# Editing a helical minibinder against the Prp protease

The starting design was an 89-residue minibinder with three helices, set against a largely helical surface of the ribosomal processing cysteine protease Prp from Levilactobacillus bambusae. All structures and binding outcomes here were computed, not measured.

Target sequence: MNLILTLIRMNRRDTVIHVKMDRTETQARISIYGHAMQAPYGNDIVCAGISTLFTGVANYLSHATADLHPNESIVTAVDLDAGDERLLSMFRETVAEIAMAYPNNVELWTWSDGDGRQE

Starting design: MSSAVAPLLLLILFVMANPGENVDEEMEEMVSEIVESVDDPEEMKEYAELIFELVMKAVEPDEEIEKLIKKLKKKFLKKLEKKAEEESS

Structure prediction before any mutation:
Amino acid sequence: MNLILTLIRMNRRDTVIHVKMDRTETQARISIYGHAMQAPYGNDIVCAGISTLFTGVANYLSHATADLHPNESIVTAVDLDAGDERLLSMFRETVAEIAMAYPNNVELWTWSDGDGRQE
Amino acid sequence: MSSAVAPLLLLILFVMANPGENVDEEMEEMVSEIVESVDDPEEMKEYAELIFELVMKAVEPDEEIEKLIKKLKKKFLKKLEKKAEEESS
Repeated sequence: MNLILTLIRMNRRDTVIHVKMDRTETQARISIYGHAMQAPYGNDIVCAGISTLFTGVANYLSHATADLHPNESIVTAVDLDAGDERLLSMFRETVAEIAMAYPNNVELWTWSDGDGRQE
Repeated sequence: MSSAVAPLLLLILFVMANPGENVDEEMEEMVSEIVESVDDPEEMKEYAELIFELVMKAVEPDEEIEKLIKKLKKKFLKKLEKKAEEESS
């Protein structure tokens, strides 16, 4: 038995955390909801992982503003440099992998500039 | 590829939730499995440094937990570096 799969199976919560990533030419926005923004270790390691990653990314984006509400947290980043782009790609890929492993606990929605064609 | 980032993150959080002595042996096995799955050790080294830094900043762990995270980081990077050397020779 792969020990990493064992870690994934130890998640006993039935909550769904929703992660939404919106992108325009000038801004990136990440929002999460369905889980309180607390950084506990304990009995919902998947939710804790998403929350920790979100908080860390929000702190390391060069020009970001965070809106923290009891039921939704949003970070909006502007003036993205190459480091910011790598960070956002890492966030998206990591959350996508967790959502694939735990589809009943994590939903990831990605959206790019919705009214225009991009090249 | 970069698929090892999610398992590393979850391992870090698991270690933080279970700081007992028996975790050291399980940590070694889990680190080895994660490192074995890495396609590009140099790229993963950059992501690993970032993930450890993000966790430290986001969680702000106490001294005891910080020590465990640093121990895990050293083990992970050492094995990753060893894998990179094996692939270049």

The binder's first helix ran from target Glu97 and Ile98 past Gly49 to Tyr41. Its second helix touched target Leu3 and Leu7, and its third lay across target Met90, Tyr60 and Gly56. Each variant was compared with the best design up to that point, called the parent sequence.

## L9Y/E53Y

Binder Leu9 rested on target Gly49 and Leu53, and binder Glu53 hydrogen-bonded to target Tyr60. Changing both to tyrosine was predicted to hurt binding badly. No reliable placement emerged. A ring may not fit against target Gly49, though either edit could have been responsible.

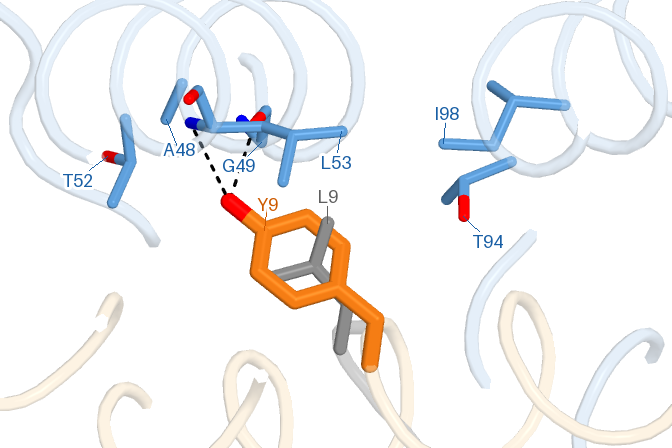
L9Y near target Gly49 and Leu53, with the old side chain gray, the new one orange and target residues blue. Each close-up shows one of several predicted models, with close polar atoms joined by dashes; the text goes by what most predictions agree on, which may be fewer bonds.

## S2N/P7K

Binder Ser2 hydrogen-bonded to target Glu93, and binder Pro7 touched target Ile4. Under S2N/P7K, the modelled interface became weaker. Asn2 kept the bond, but Lys7 only grazed Ile4, and binder Glu33 lost its bond to the backbone of target Leu3. Lysine may have suited that nonpolar contact less well than proline.

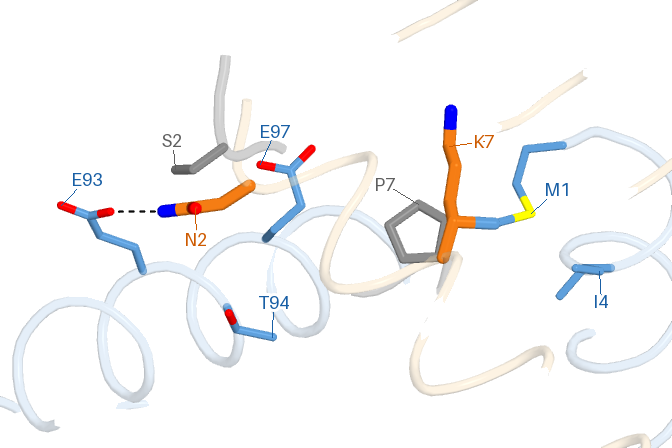
S2N/P7K with target Ile4 and Glu93.

## L10I/E29Q

Binder Leu10 brushed target Ile8 and Ile45, while binder Glu29 had no lasting contact. With these edits made, predicted binding was poorer. Ile10 settled against target Leu7 and Ile45, but binder Glu33 and Lys57 lost contacts with target Leu3 and Asn59, respectively. Those distant losses may have outweighed the local gain.

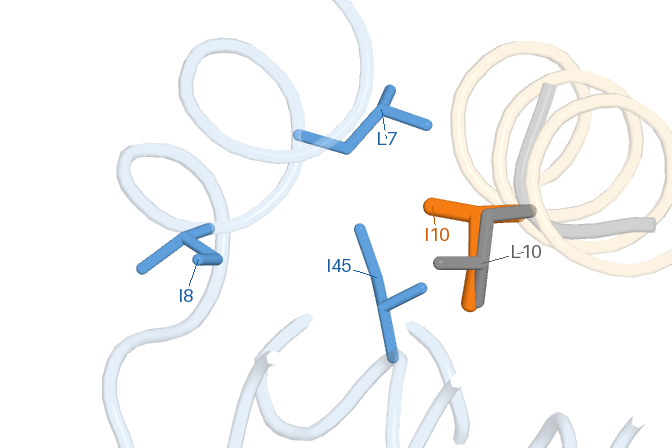
L10I beside target Leu7, Ile8 and Ile45.

## M1S/V59R

Binder Met1 had no stable partner, and binder Val59 scarcely reached target Tyr41 and Thr52. The variant was a predicted improvement on the parent sequence, and both edits were carried forward. Arg59 lay against target Tyr41 and hydrogen-bonded to Thr52 and the Ala48 backbone. Its reach and polar tip offer a plausible explanation, as Ser1 stayed unengaged, but the edits were not separated.

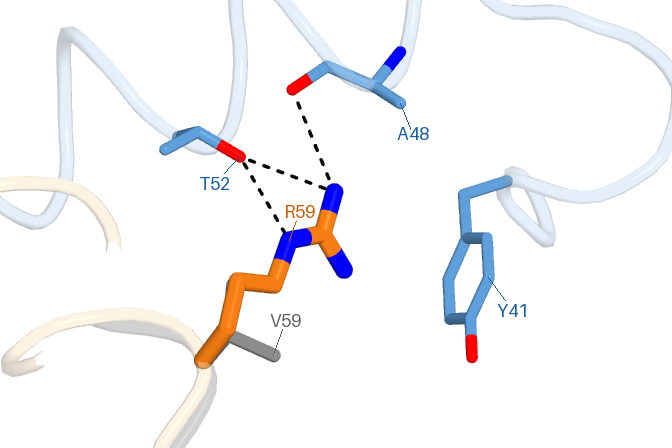
V59R with target Tyr41, Ala48 and Thr52.

## V5T/A6L

Binder Val5 touched target Thr94, and binder Ala6 sat against target Glu97, bonding to it through the backbone. What V5T/A6L did to predicted binding was weaken it greatly. The complex could not be modelled with confidence. Leucine may have crowded a close approach, or threonine may have spoiled a nonpolar contact.

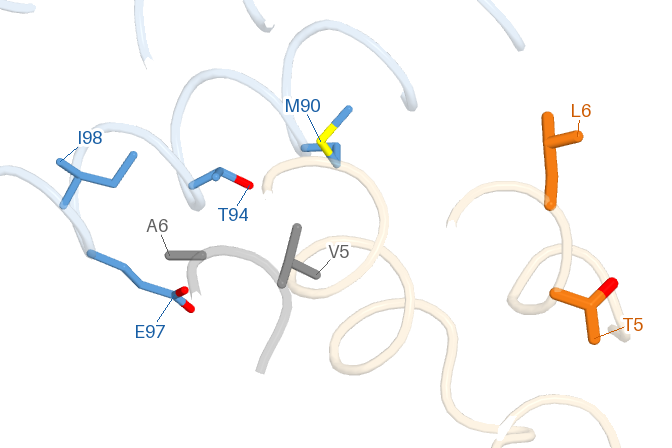
V5T/A6L, laid onto the parent's pose, near target Thr94, Glu97 and Ile98.

## V5L/L10F/E43R

Binder Val5 touched target Thr94, binder Leu10 now met target Leu7, Ile45 and Tyr102, and binder Glu43 had no lasting partner. The expected effect on affinity was beneficial, and all three edits were kept.

Leu5 spanned target Glu93, Thr94 and Glu97. Phe10 nestled among target Leu5, Ile8, Ile45, Val46, Ile98 and Tyr102, and Arg43 formed a salt bridge with target Glu93. Fuller hydrophobic packing and a complementary charge could each have contributed.

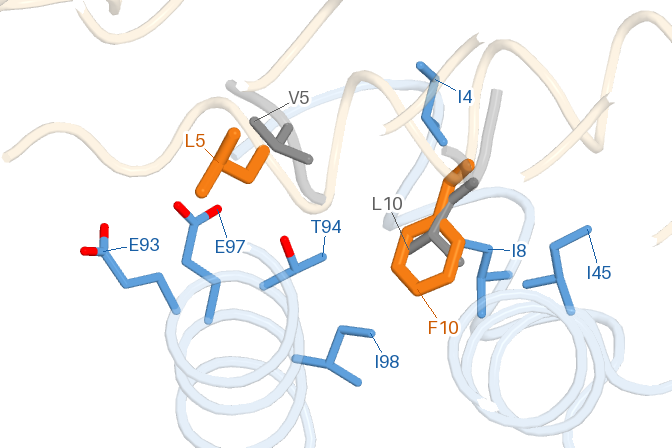
V5L/L10F among target Ile45, Glu93, Thr94, Glu97 and Ile98.

## L13F/E53R

Binder Leu13 lay on target Ile45 and Ala48, while binder Glu53 now only skimmed target Tyr60. On evaluation, the pair hurt predicted binding severely. No dependable pose was found. Phenylalanine may have been too bulky so near the target helix, although arginine could also have contributed.

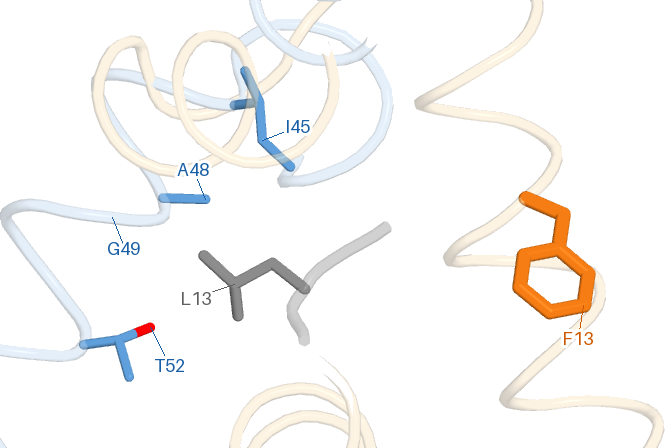
L13F, laid onto the parent's pose, near target Ile45, Ala48 and Gly49.

## L11W/L13F

Binder Leu11 touched target Ile4, and binder Leu13 touched target Ile45 and Ala48. Under these edits, the predicted interface became far weaker, again without a trustworthy placement. A second setback involving L13F added to the suspicion of crowding, but tryptophan brought bulk of its own.

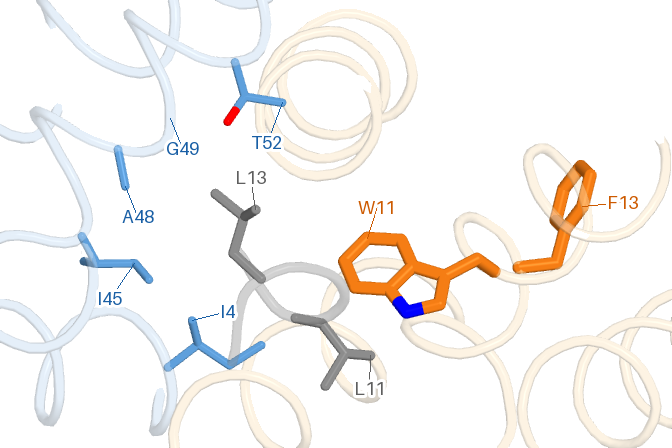
L11W/L13F, laid onto the parent's pose, near target Ile4, Ile45 and Ala48.

## I51W/L54Y

In the third helix, binder Ile51 met target Met90, and binder Leu54 met target Thr52, Leu53 and Gly56. With both made aromatic, binding was expected to be much poorer. Trp51 added target Leu53 and Thr94, and Tyr54 reached target Tyr60, Leu87 and Met90, but binder Leu5, Phe10 and Leu50 all lost contacts. The rings may have wedged the helices apart.

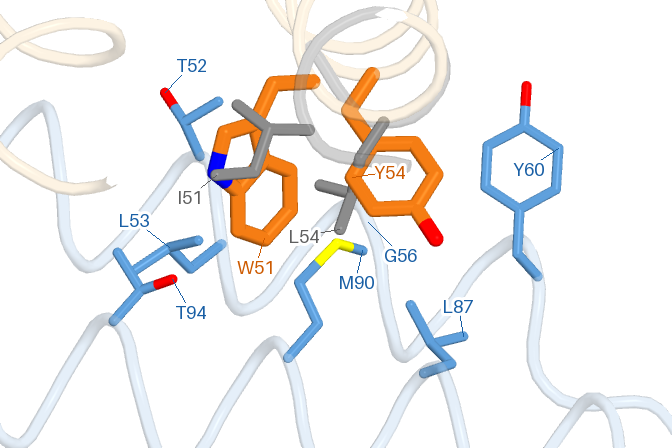
I51W/L54Y among target Leu53, Gly56, Tyr60 and Met90.

## A4S/R59N

The backbone of binder Ala4 bonded to target Glu97, and binder Arg59 leaned on target Tyr41. This variant was a large computed regression from the parent sequence. Its placement was uncertain, leaving no contacts to interpret. Asparagine may have lacked the reach of arginine.

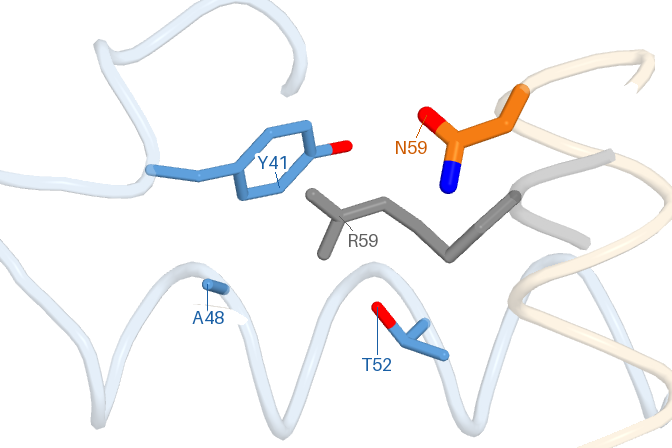
R59N, laid onto the parent's pose, near target Tyr41, Ala48 and Thr52.

## S3G/L54A

Binder Ser3 grazed target Glu97, and binder Leu54 covered target Thr52, Leu53 and Gly56. What the pair did to modelled binding was strengthen it, and both edits joined the parent sequence. Gly3 made a backbone hydrogen bond to Glu97, while Ala54 touched only Gly56. A more flexible loop and a closer fit of small residues between helices are both plausible reasons.

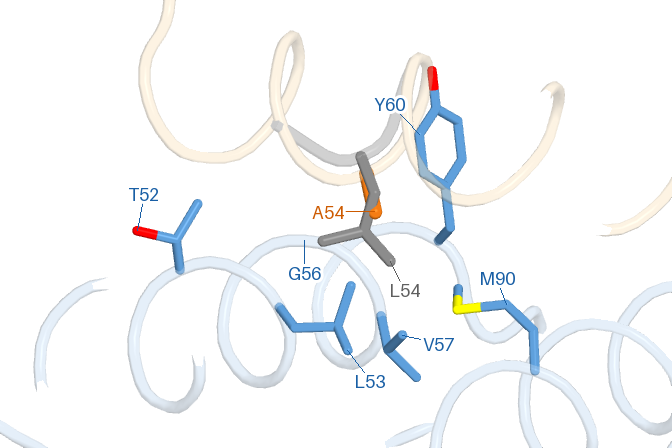
L54A facing target Gly56, with Thr52, Leu53 and Tyr60 nearby.

## L5W/F10V

Binder Leu5 spanned target Glu93, Thr94 and Glu97, and binder Phe10 met target Leu7, Ile45, Val46, Ile98 and Tyr102. The predicted effect on affinity was strongly detrimental. Trp5 preserved leucine's contacts, but Val10 kept only target Leu7. Emptying that hydrophobic pocket was the likelier cause, though it was not tested alone.

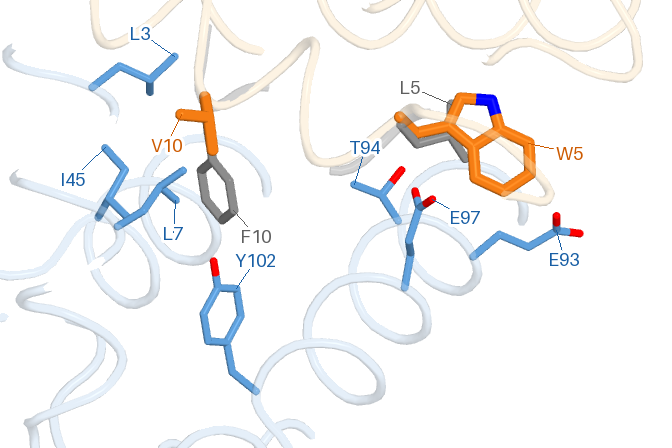
L5W/F10V with target Leu7, Ile45, Glu97 and Tyr102.

## F14Y/Y47H

Binder Phe14 touched target Leu3, and binder Tyr47 lay over target Ser89, Met90 and Glu93. These edits neither helped nor hurt predicted binding appreciably. His47 kept Ser89 and Met90 and hydrogen-bonded to Glu93. Tyr14 disengaged, and binder Glu46 lost its salt bridge to target Arg86, so gains and losses may have cancelled.

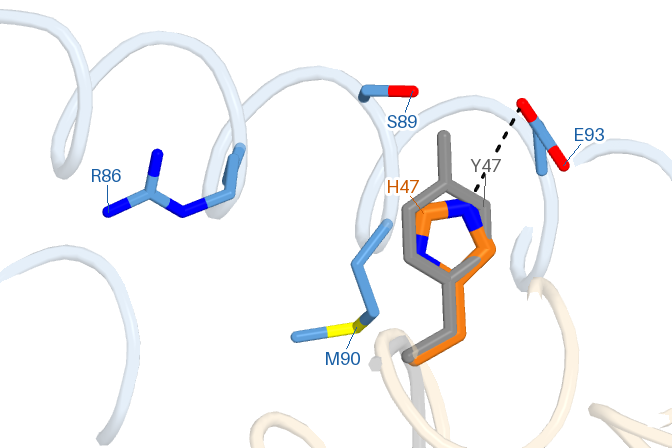
Y47H with target Ser89, Met90 and Glu93.

## G3S/A4G

Binder Gly3 and Ala4 both made backbone hydrogen bonds to target Glu97. Under G3S/A4G, the computed interface stayed about as strong. Both bonds disappeared, while binder Leu13 regained target Ala48. The bonds therefore seemed dispensable, hinting that L54A mattered more than S3G in the earlier gain.

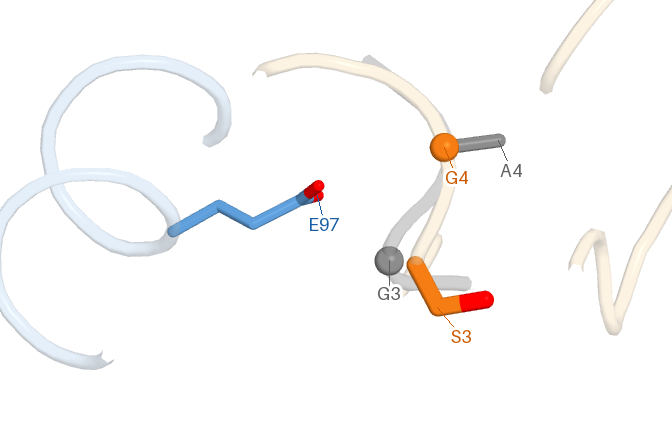
G3S/A4G beside target Glu97.

## G3K/R59E

Binder Gly3 bonded to target Glu97, and binder Arg59 to target Thr52. With both replaced, binding was expected to be comparable. Lys3 hardly met Glu97, but Glu59 lay against Thr52 and kept the hydrogen bond. That bond may have mattered more than the sign of the charge.

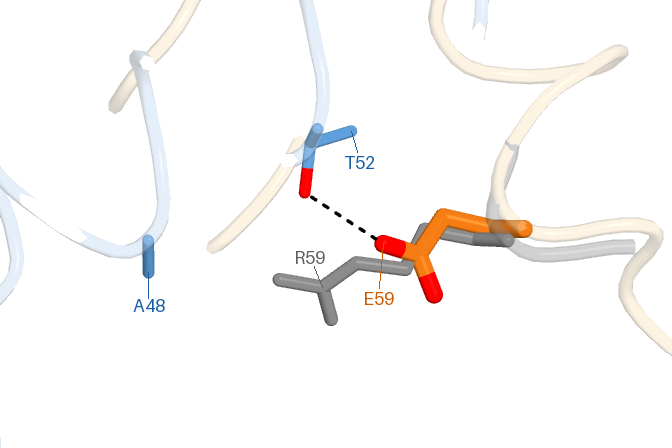
R59E with target Ala48 and Thr52.

## F14Y/Y47L/L50D

Binder Phe14 touched target Leu3, binder Tyr47 covered target Ser89, Met90 and Glu93, and binder Leu50 met target Arg86, Leu87 and Met90. The result was a predicted regression from the parent sequence.

Tyr14 disengaged, and Leu47 kept only Met90. Asp50 formed a salt bridge with Arg86 as binder Glu46 lost its own. Since F14Y had been tolerated before, the lost ring at 47 or the charge beside nonpolar residues at 50 seemed more likely to blame.

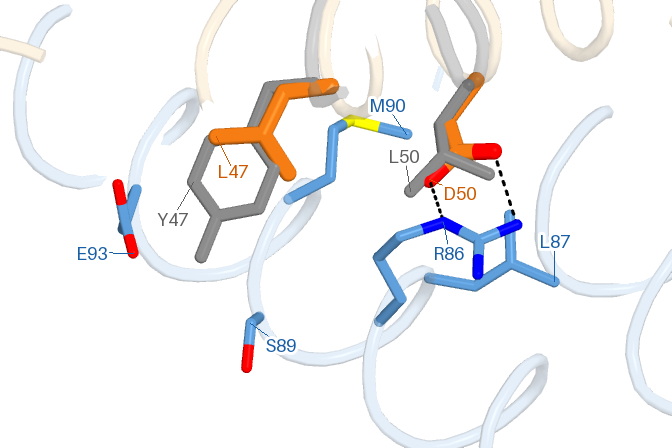
Y47L/L50D with target Arg86, Leu87 and Met90.

## S2N/A4K/E53I

Binder Ser2 brushed target Glu97, the backbone of binder Ala4 bonded to it, and binder Glu53 rested on target Tyr60. These edits weakened predicted binding sharply. No credible pose remained, so contacts could not explain the result.

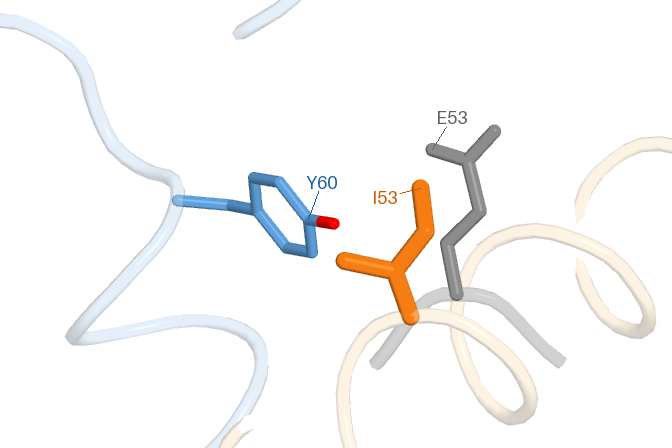
E53I, laid onto the parent's pose, beside target Tyr60.

## F14M/R43Y

Binder Phe14 touched target Leu3, and binder Arg43 formed a salt bridge with target Glu93. Essentially no effect on affinity was predicted. Met14 found no steady partner and Tyr43 only grazed Glu93, while binder Leu9 and Leu13 regained target Leu53 and Ala48, respectively. Neither replaced residue appeared essential.

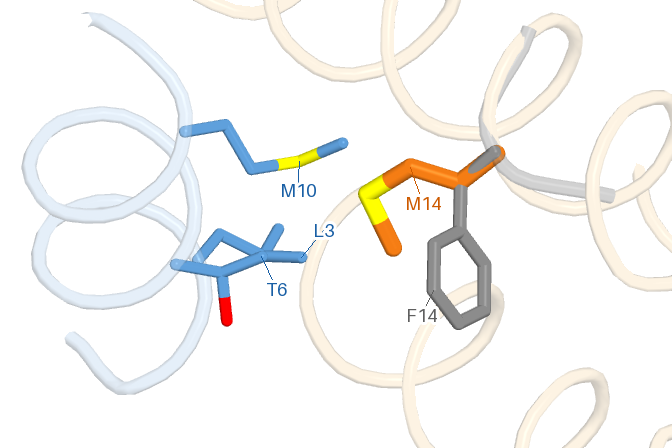
F14M near target Leu3, Thr6 and Met10.

## L5I/L13H/R59L

Binder Leu5 spanned target Glu93, Thr94 and Glu97, binder Leu13 touched target Ile45, and binder Arg59 bonded to target Thr52. The combination hurt computed binding greatly. His13 gained a hydrogen bond to Thr52, but Leu59 could not form one, and Ile5 kept only Thr94. Those losses, or a polar ring against Ile45, may explain the drop.

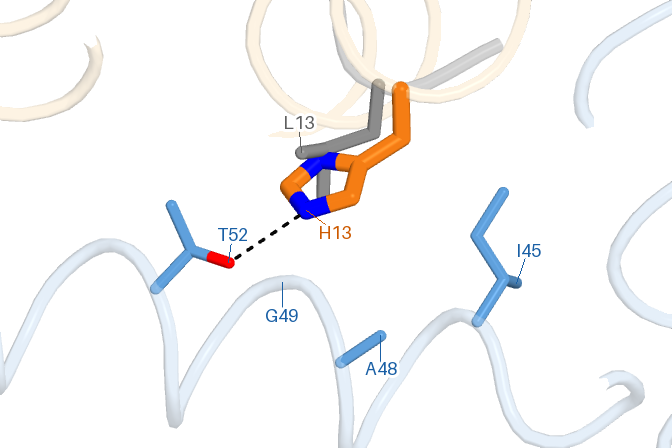
L13H with target Ile45, Ala48 and Thr52.

## The final design: M1S/S3G/V5L/L10F/E43R/L54A/V59R

The overall best was the parent sequence established by S3G/L54A. Its interface was modelled with confidence, and it was predicted to bind far better than the starting design.

Final sequence: SSGALAPLLFLILFVMANPGENVDEEMEEMVSEIVESVDDPERMKEYAELIFEAVMKAREPDEEIEKLIKKLKKKFLKKLEKKAEEESS

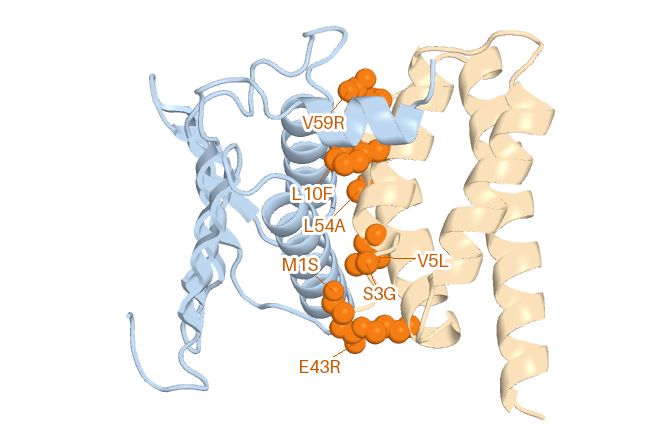
The final complex, with the target pale blue, the binder pale orange and side chains that differ from the start as orange spheres.

## What the predictions favored

Edits always came in groups, so these preferences are inferences. On the binder's first helix, the predictions favored phenylalanine at 10, filling the pocket around target Ile45, Val46, Ile98 and Tyr102, and leucine at 5, along target Thr94 and Glu97. They also favored retaining the binder's small Ala6 and aliphatic Leu9 and Leu13.

On the third helix, they favored a ring at 47 and nonpolar Leu50 and Ile51 around target Met90, alanine at 54 opposite target Gly56, and a long polar residue at 59, arginine or glutamate, bonding to target Thr52. Binder positions 3, 14 and 43 tolerated change.

The predictions disfavored variants with added bulk at binder positions 6, 9, 13, 51 or 54, valine at 10, aspartate at 50, or asparagine or leucine at 59. Every variant replacing binder Glu53, beside target Tyr60, also fared far worse. Overall, they favored a large side chain in the target's hydrophobic pocket and modest ones where the helices ran close together.